# Side-chain choices for a minibinder against an importin N-terminal domain-containing protein

A binder at this site had to accommodate exposed hydrophobic side chains and a histidine lying among lysines and arginines, whose charges are costly to remove from water. The surface, built from strands and loops, belonged to an Importin N-terminal domain-containing protein from Gammaproteobacteria.

Target sequence, possibly a single domain of that protein: MSTLSTKKLLNSKWTKLNPENKEKHFLVVRIDRDEEEQIVDCVIEAVLSRRQSHIKWRDLADSTQWQSGWSR

Starting minibinder, 80 residues long: MSREERIMAAIDEILELLEQIFEYVPGNERLIAFQKKIIRQKKKGEGDEKYLQVIVEELREEHRMDKAEYERRKANGENQ

The predicted pose of the binder on its target:
């Protein structure tokens, strides 16, 4: 069972453990779903730059790259 | 408070939080670059109040975490 809940994914806070472009803390700002309610797009926003990017939502479950919440 | 006053208050809190963080992590290049951006924004009088409050929340978290890490290193003799 995934430790990542899709019900609470929108507006969730995330930390990238190997930051790039001085972007460390993120918010999930958009989730798009298909007819079967499967997530087909996930947009994150770097808090300090407001830069948005598309990711595969399951990437957030990779604990070598992402930590839930805003942390060091 | 007017919208303009709320925007300026948020910008001022952001700048104060950055100075507090720099007491624990003075060489944080990411935040130094951000500080320069916020100073320019203050001079222009521009802002999105909702997003500035998101930044305040994030910087409060960073300050709390940087203070805690500094105190952990001090307790362990790692502040060298």
């Amino acid at each position: 069972m995934s430790t990542l809940s899709t019900k609470k994914l929108l507006n969730s806070k995330w930390t990238k453990l190997n930051p790039e472009n001085k972007e460390k803390h993120f918010l999930v700002v958009r989730i798009d779903r298909d007819e079967e309610e499967q997530i087909v797009d996930c947009v994150i926003e770097a808090v300090l730059s407001r830069r948005q990017s598309h990711i595969k939502w399951r990437d957030l479950a990779d604990s070598t790259q992402w930590q839930s919440g805003w942390s060091r | 408070m007017s919208r303009e006053e709320r925007i300026m208050a948020a910008i001022d809190e952001i700048l104060e939080l950055l100075e507090q963080i720099f007491e624990y992590v003075p060489g944080n290049e990411r935040l130094i670059a951000f500080q320069k951006k916020i100073i320019r924004q203050k001079k222009k009088g521009e802002g999105d109040e909702k997003y500035l409050q998101v930044i305040v929340e994030e910087l409060r978290e960073e300050h709390r975490m940087d203070k805690a890490e500094y105190e952990r290193r001090k307790a362990n003799g790692e502040n060298q």

The structures and binding effects described here may be plausible, but all were computed and none was measured.

The starting binder met the target mainly through helix 3, which ran from target Arg50 past Val47, His25 and Trp70 to Arg72. Helix 2 touched target Lys22, Lys24 and Leu48. Every change was made in the binder, and each mutant was compared with the reference, the best design up to that point.

## 1. Positions 34, 58 and 69

Changing Phe34 to Asp, Glu58 to Tyr and Glu69 to Ala together was expected to hurt binding. In the reference, Phe34 lay against target Leu48, Glu58 hydrogen-bonded to target His25, and Glu69 rested on target Arg72. The mutant could not be placed reliably, so its contacts offered no explanation and no single change could be blamed. The starting design remained the reference.

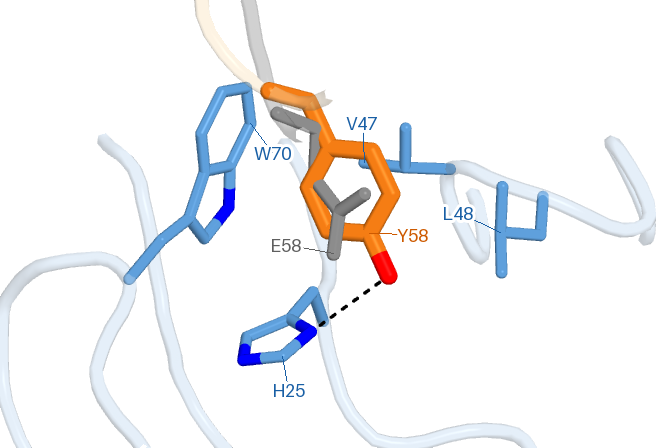
Glu58 to Tyr near target His25, Val47, Leu48 and Trp70, with the old side chain gray, the new one orange and target residues blue. Dashes in these pictures mark polar contacts in a single prediction; the discussion ignores those that don't recur across predictions.

## 2. Position 58

Glu58 to Tyr alone was far superior by the score and became the reference. Tyrosine kept the hydrogen bond to target His25 and the packing against His25, Val47 and Trp70, while also reaching Leu48. Binder Leu31 and Ile55 gained contacts with target Leu48 and Val47, respectively, although binder Glu57 lost target Trp70 and binder Glu62 lost target His25.

A large neutral side chain probably suited this mostly nonpolar patch better than a carboxylate, which prefers water. The first mutant's setback thus pointed to one or both of its other changes.

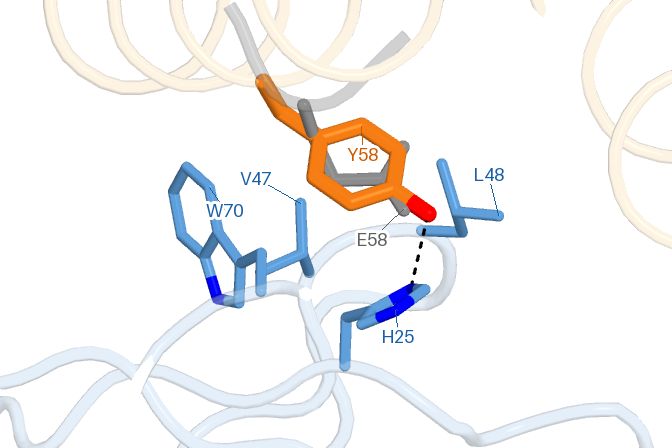
Glu58 to Tyr beside target His25, Val47, Leu48 and Trp70.

## 3. Position 51

Tyr51 to Arg was expected to hurt binding greatly and was dropped. Tyrosine had hydrogen-bonded to the backbone of target Val47 and Leu48 while lying against Arg50. Arginine still touched target Arg50, but gave up those bonds and brought two positive charges together. Binder Asp48 also lost its salt bridge to that arginine, and binder Leu31 and Ile55 lost their hydrophobic contacts. Repulsion and the missing hydrogen bonds plausibly loosened this whole end of the interface.

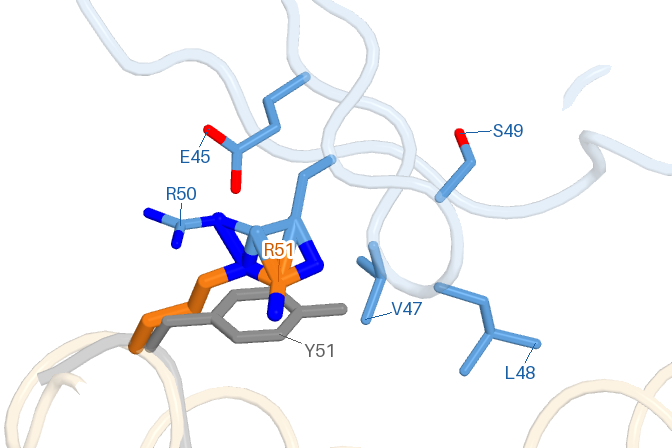
Tyr51 to Arg with target Glu45, Val47, Leu48, Ser49 and Arg50.

## 4. Position 55

The Ile55 to Leu mutant was about level with the reference by the score and was not kept. Both isomers rested against target Val47, suggesting that this contact was insensitive to where the side chain branched.

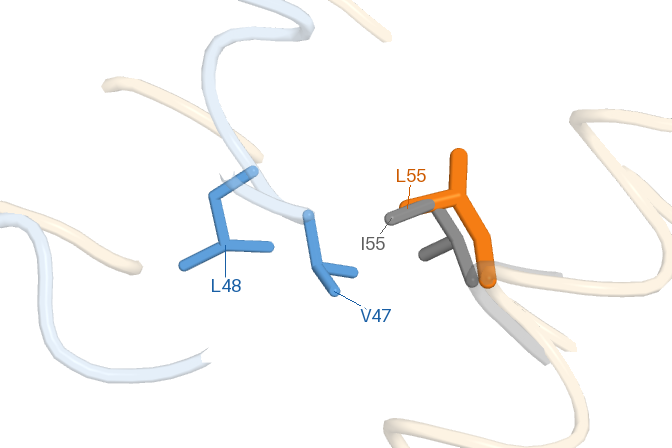
Ile55 to Leu next to target Val47 and Leu48.

## 5. Positions 30, 61 and 73

Together, Arg30 to Leu, Glu61 to Asp and Arg73 to Glu were expected to make little difference, and the reference stood. Leu30 only grazed target Lys22, where arginine had packed. The shorter Asp61 kept the salt bridge to target Lys13 but no longer reached Trp70. Glu73 removed a like-charge pairing with target Arg72 without forming a lasting contact. Binder Lys37 also lost a hydrogen bond to the target Leu48 backbone, and binder Glu69 left target Arg72. Relief of repulsion may have offset these losses, or each effect may have been small.

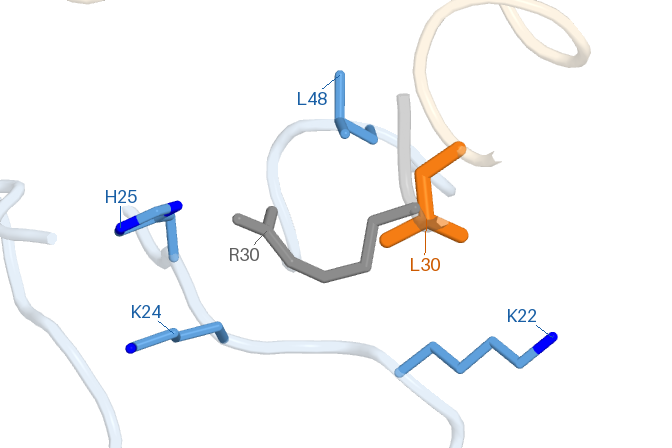
Arg30 to Leu near target Lys22, Lys24, His25 and Leu48.

## 6. Position 30

Arg30 to Lys was neither superior nor inferior by the score and was set aside. Lysine preserved the charge and traded packing against target Lys22 for a hydrogen bond to its backbone and contact with target Leu48. Binder Lys37 and Glu69 lost the same contacts as in the previous mutant, so the interface was rearranged without evident profit.

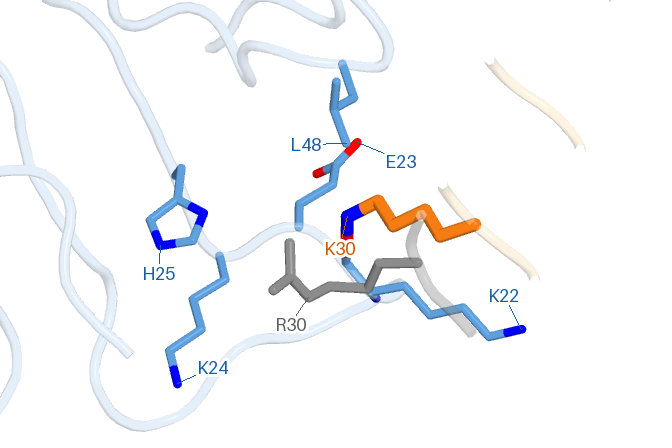
Arg30 to Lys alongside target Lys22, Glu23, Lys24, His25 and Leu48.

## 7. Positions 51, 58 and 66

A mutant combining Tyr51 to Arg, Tyr58 to Phe and Asp66 to Pro was far inferior by the score and was discarded. No dependable bound arrangement emerged. The changes removed the groups that had bonded to the target's Val47 and Leu48 backbone, His25 and Arg72, respectively. Since Arg51 had been very damaging alone, the result said little about phenylalanine at binder position 58.

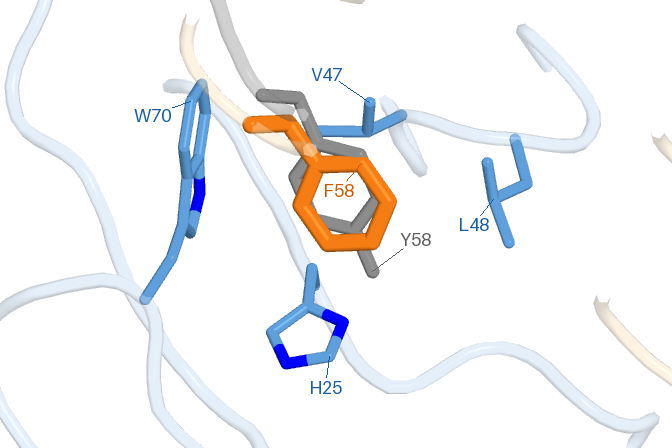
Tyr58 to Phe with target His25, Val47, Leu48 and Trp70.

## 8. Position 61

Glu61 to Phe was expected to help binding and was carried forward. Glutamate had formed a salt bridge with target Lys13 and touched Trp70, whereas the ring spread across target His25, Trp70 and Ser71. Binder Glu62 gained a salt bridge to target Arg72, while binder Lys37, Met65 and Glu69 lost contacts with target Leu48, Ser71 and Arg72, respectively. Nonpolar cover beside the tryptophan was apparently worth more than the original ion pair.

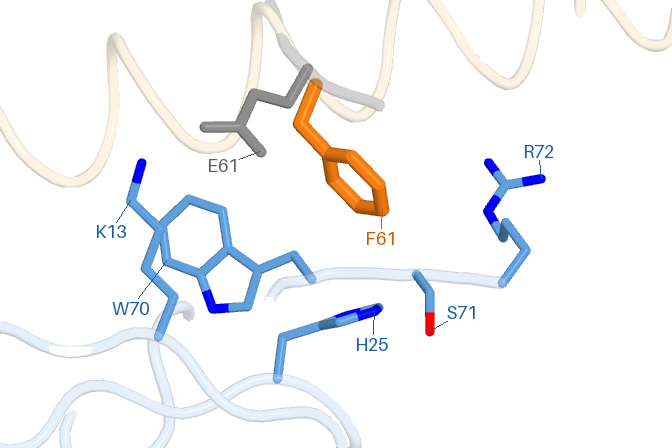
Glu61 to Phe among target Lys13, His25, Trp70, Ser71 and Arg72.

## 9. Positions 30, 34 and 55

Arg30 to Gln, Phe34 to Val and Ile55 to Leu jointly proved superior by the score, and all three entered the reference. Gln30 kept the hydrogen bond to the target Lys22 backbone that arginine made in the preceding reference, and shifted its packing to target Leu48. Val34 only brushed target Leu48, and Leu55 only skimmed target Val47 and Leu48, but binder Val54 gained contact with Val47.

The lighter contacts did not readily explain the gain, and no change could take individual credit. Leu55 had been neutral alone in an earlier reference.

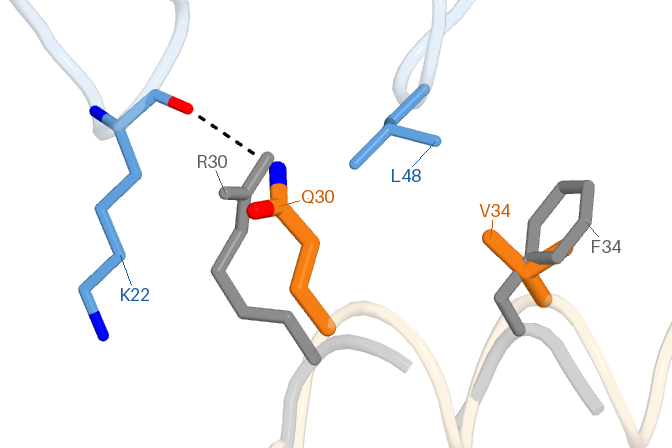
Arg30 to Gln and Phe34 to Val near target Lys22 and Leu48.

## 10. Position 65

No appreciable effect was expected from Met65 to Glu, so methionine stayed. Both residues lay against target Arg72 and hydrogen-bonded to it through their own backbone, an interaction that needs no particular side chain. Binder Val54 gained contact with target Trp70, but the added negative charge formed no salt bridge.

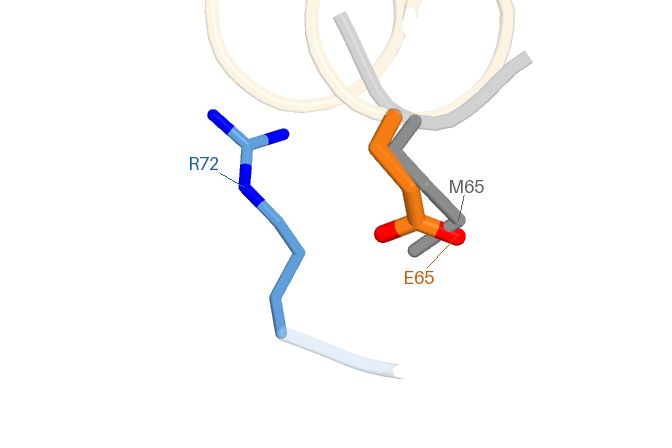
Met65 to Glu beside target Arg72.

## 11. Position 58

By the score, Tyr58 to His roughly tied with the reference, which was retained. Histidine reproduced the hydrogen bond to target His25 and the packing against His25, Val47, Leu48 and Trp70. Binder Val34 and Val54 gained contacts with target Leu48 and Trp70, respectively. A smaller ring seemed sufficient to cover the patch.

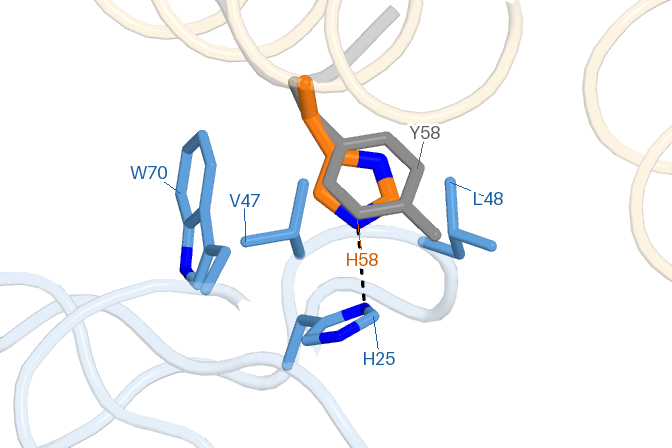
Tyr58 to His among target His25, Val47, Leu48 and Trp70.

## 12. Position 66

Asp66 to Pro gave a mutant that was inferior by the score and went no further. The salt bridge to target Arg72 disappeared, proline found no lasting partner, and binder Val54 lost contact with target Val47. Proline also lacks the amide hydrogen used in helical bonding, so the cost could have come from the lost charge pair, a disturbed helix 3, or both.

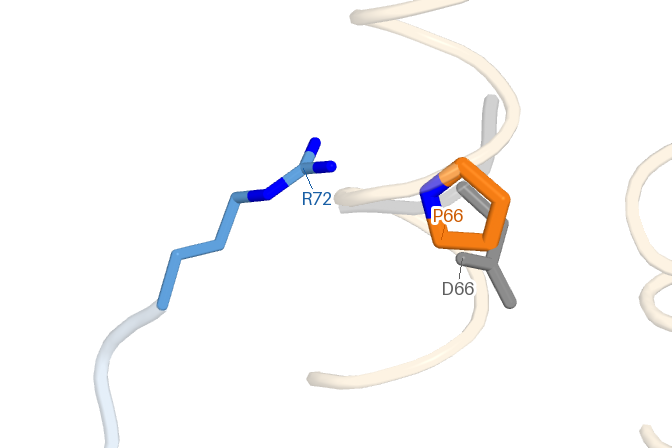
Asp66 to Pro near target Arg72.

## 13. Position 61

Phe61 to Val was expected neither to help nor to hurt noticeably, and phenylalanine remained. Valine held on to target Trp70 but did not reach His25 or Ser71. Binder Met65 picked up target Ser71, while binder Val54 lost target Val47. The earlier gain over glutamate therefore probably owed more to nonpolar character than to an aromatic ring.

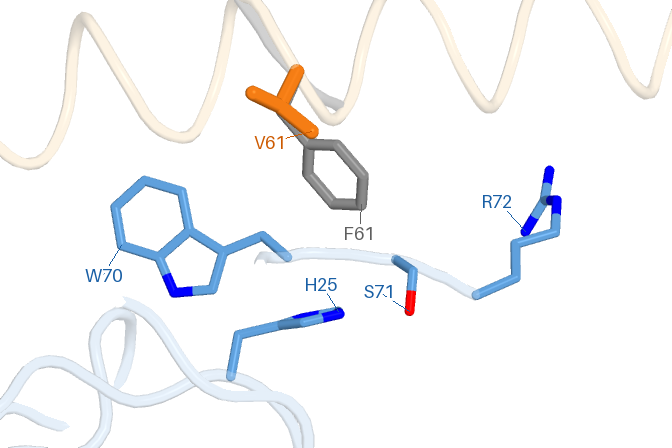
Phe61 to Val with target His25, Trp70, Ser71 and Arg72.

## 14. Position 57

Changing Glu57 to Gln left the design about equal by the score, and the reference was unchanged. Glutamate's salt bridge to target Lys13 and its packing against Trp70 gave way to glancing contacts. That ion pair apparently contributed little, as is common where water competes for both charges.

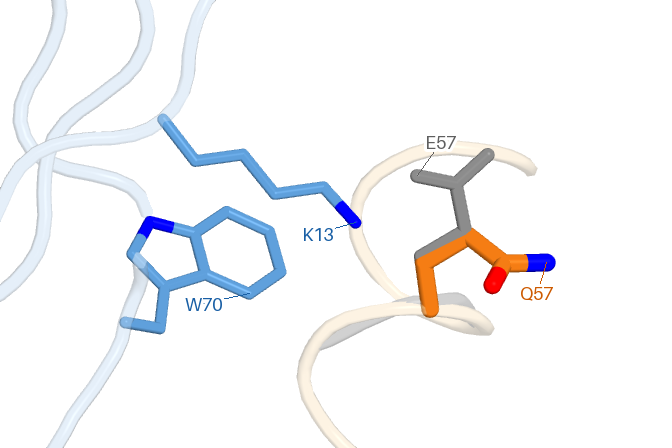
Glu57 to Gln next to target Lys13 and Trp70.

## 15. Position 58

The Tyr58 to Leu mutant was comparable to the reference by the score and was not adopted. Leucine could not hydrogen-bond to target His25, yet still touched it along with Val47, Leu48 and Trp70. Binder Val34, Tyr51 and Val54 gained packing around the same patch, while binder Phe61 lost target His25. The hydrogen bond appeared dispensable as long as the surface stayed covered.

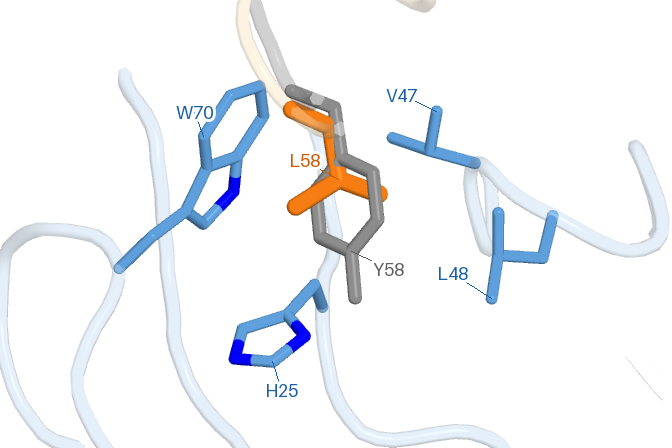
Tyr58 to Leu beside target His25, Val47, Leu48 and Trp70.

## 16. Position 58

Tyr58 to Ala was expected to hurt binding severely, so tyrosine was kept. The mutant had no trustworthy placement from which to read contacts. A methyl group was presumably too small to span target His25, Val47, Leu48 and Trp70 as tyrosine, histidine and leucine had done.

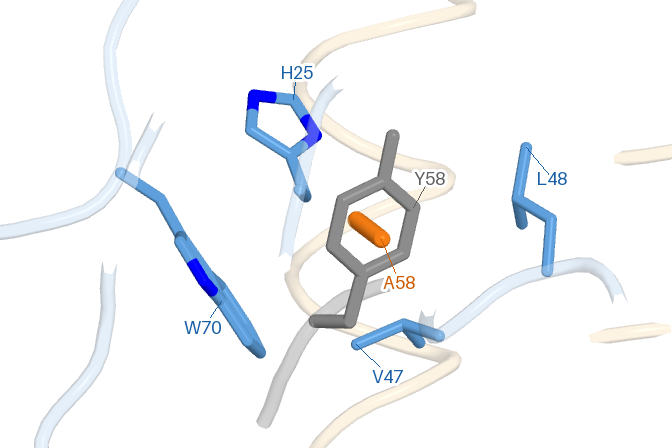
Tyr58 to Ala near target His25, Val47, Leu48 and Trp70.

## The resulting design and the target's preferences

Mutant 9 was the best design overall and far superior to the start by the score. It carried Arg30 to Gln, Phe34 to Val, Ile55 to Leu, Glu58 to Tyr and Glu61 to Phe.

Final sequence: MSREERIMAAIDEILELLEQIFEYVPGNEQLIAVQKKIIRQKKKGEGDEKYLQVLVEYLRFEHRMDKAEYERRKANGENQ

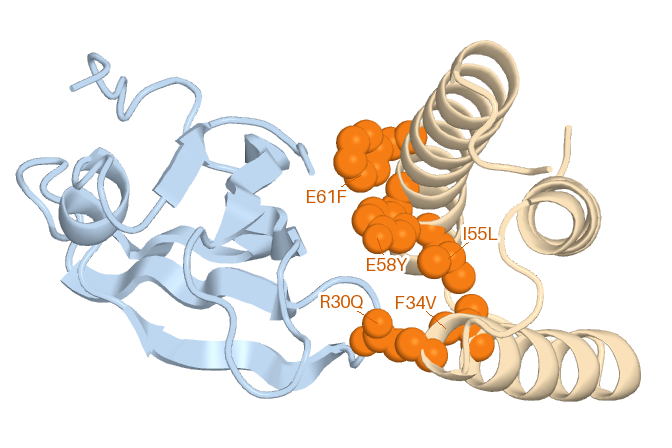
The whole final complex, with the target pale blue, the binder pale orange and side chains that differ from the start shown as orange spheres.

The predictions favored an interface carried by binder positions 51, 58, 61 and 66 on helix 3. At 58 they preferred a bulky, uncharged side chain covering target His25, Val47, Leu48 and Trp70, with tyrosine, histidine and leucine serving similarly. At 61 they preferred a nonpolar residue, phenylalanine or valine, against target Trp70. On either side, they favored binder Tyr51 bonding to the target Val47 backbone and binder Asp66 pairing with target Arg72. Binder Asp48 likewise paired with target Arg50, and binder Leu31 and Val54 added hydrophobic contacts, but these were never varied.

Binder positions 30, 55, 57 and 65 tolerated the single changes tried, while Gln30, Val34 and Leu55 showed a predicted benefit only as a set. The predictions argued against glutamate or alanine at 58, an acidic residue at 61, proline at 66, and arginine at 51 facing target Arg50.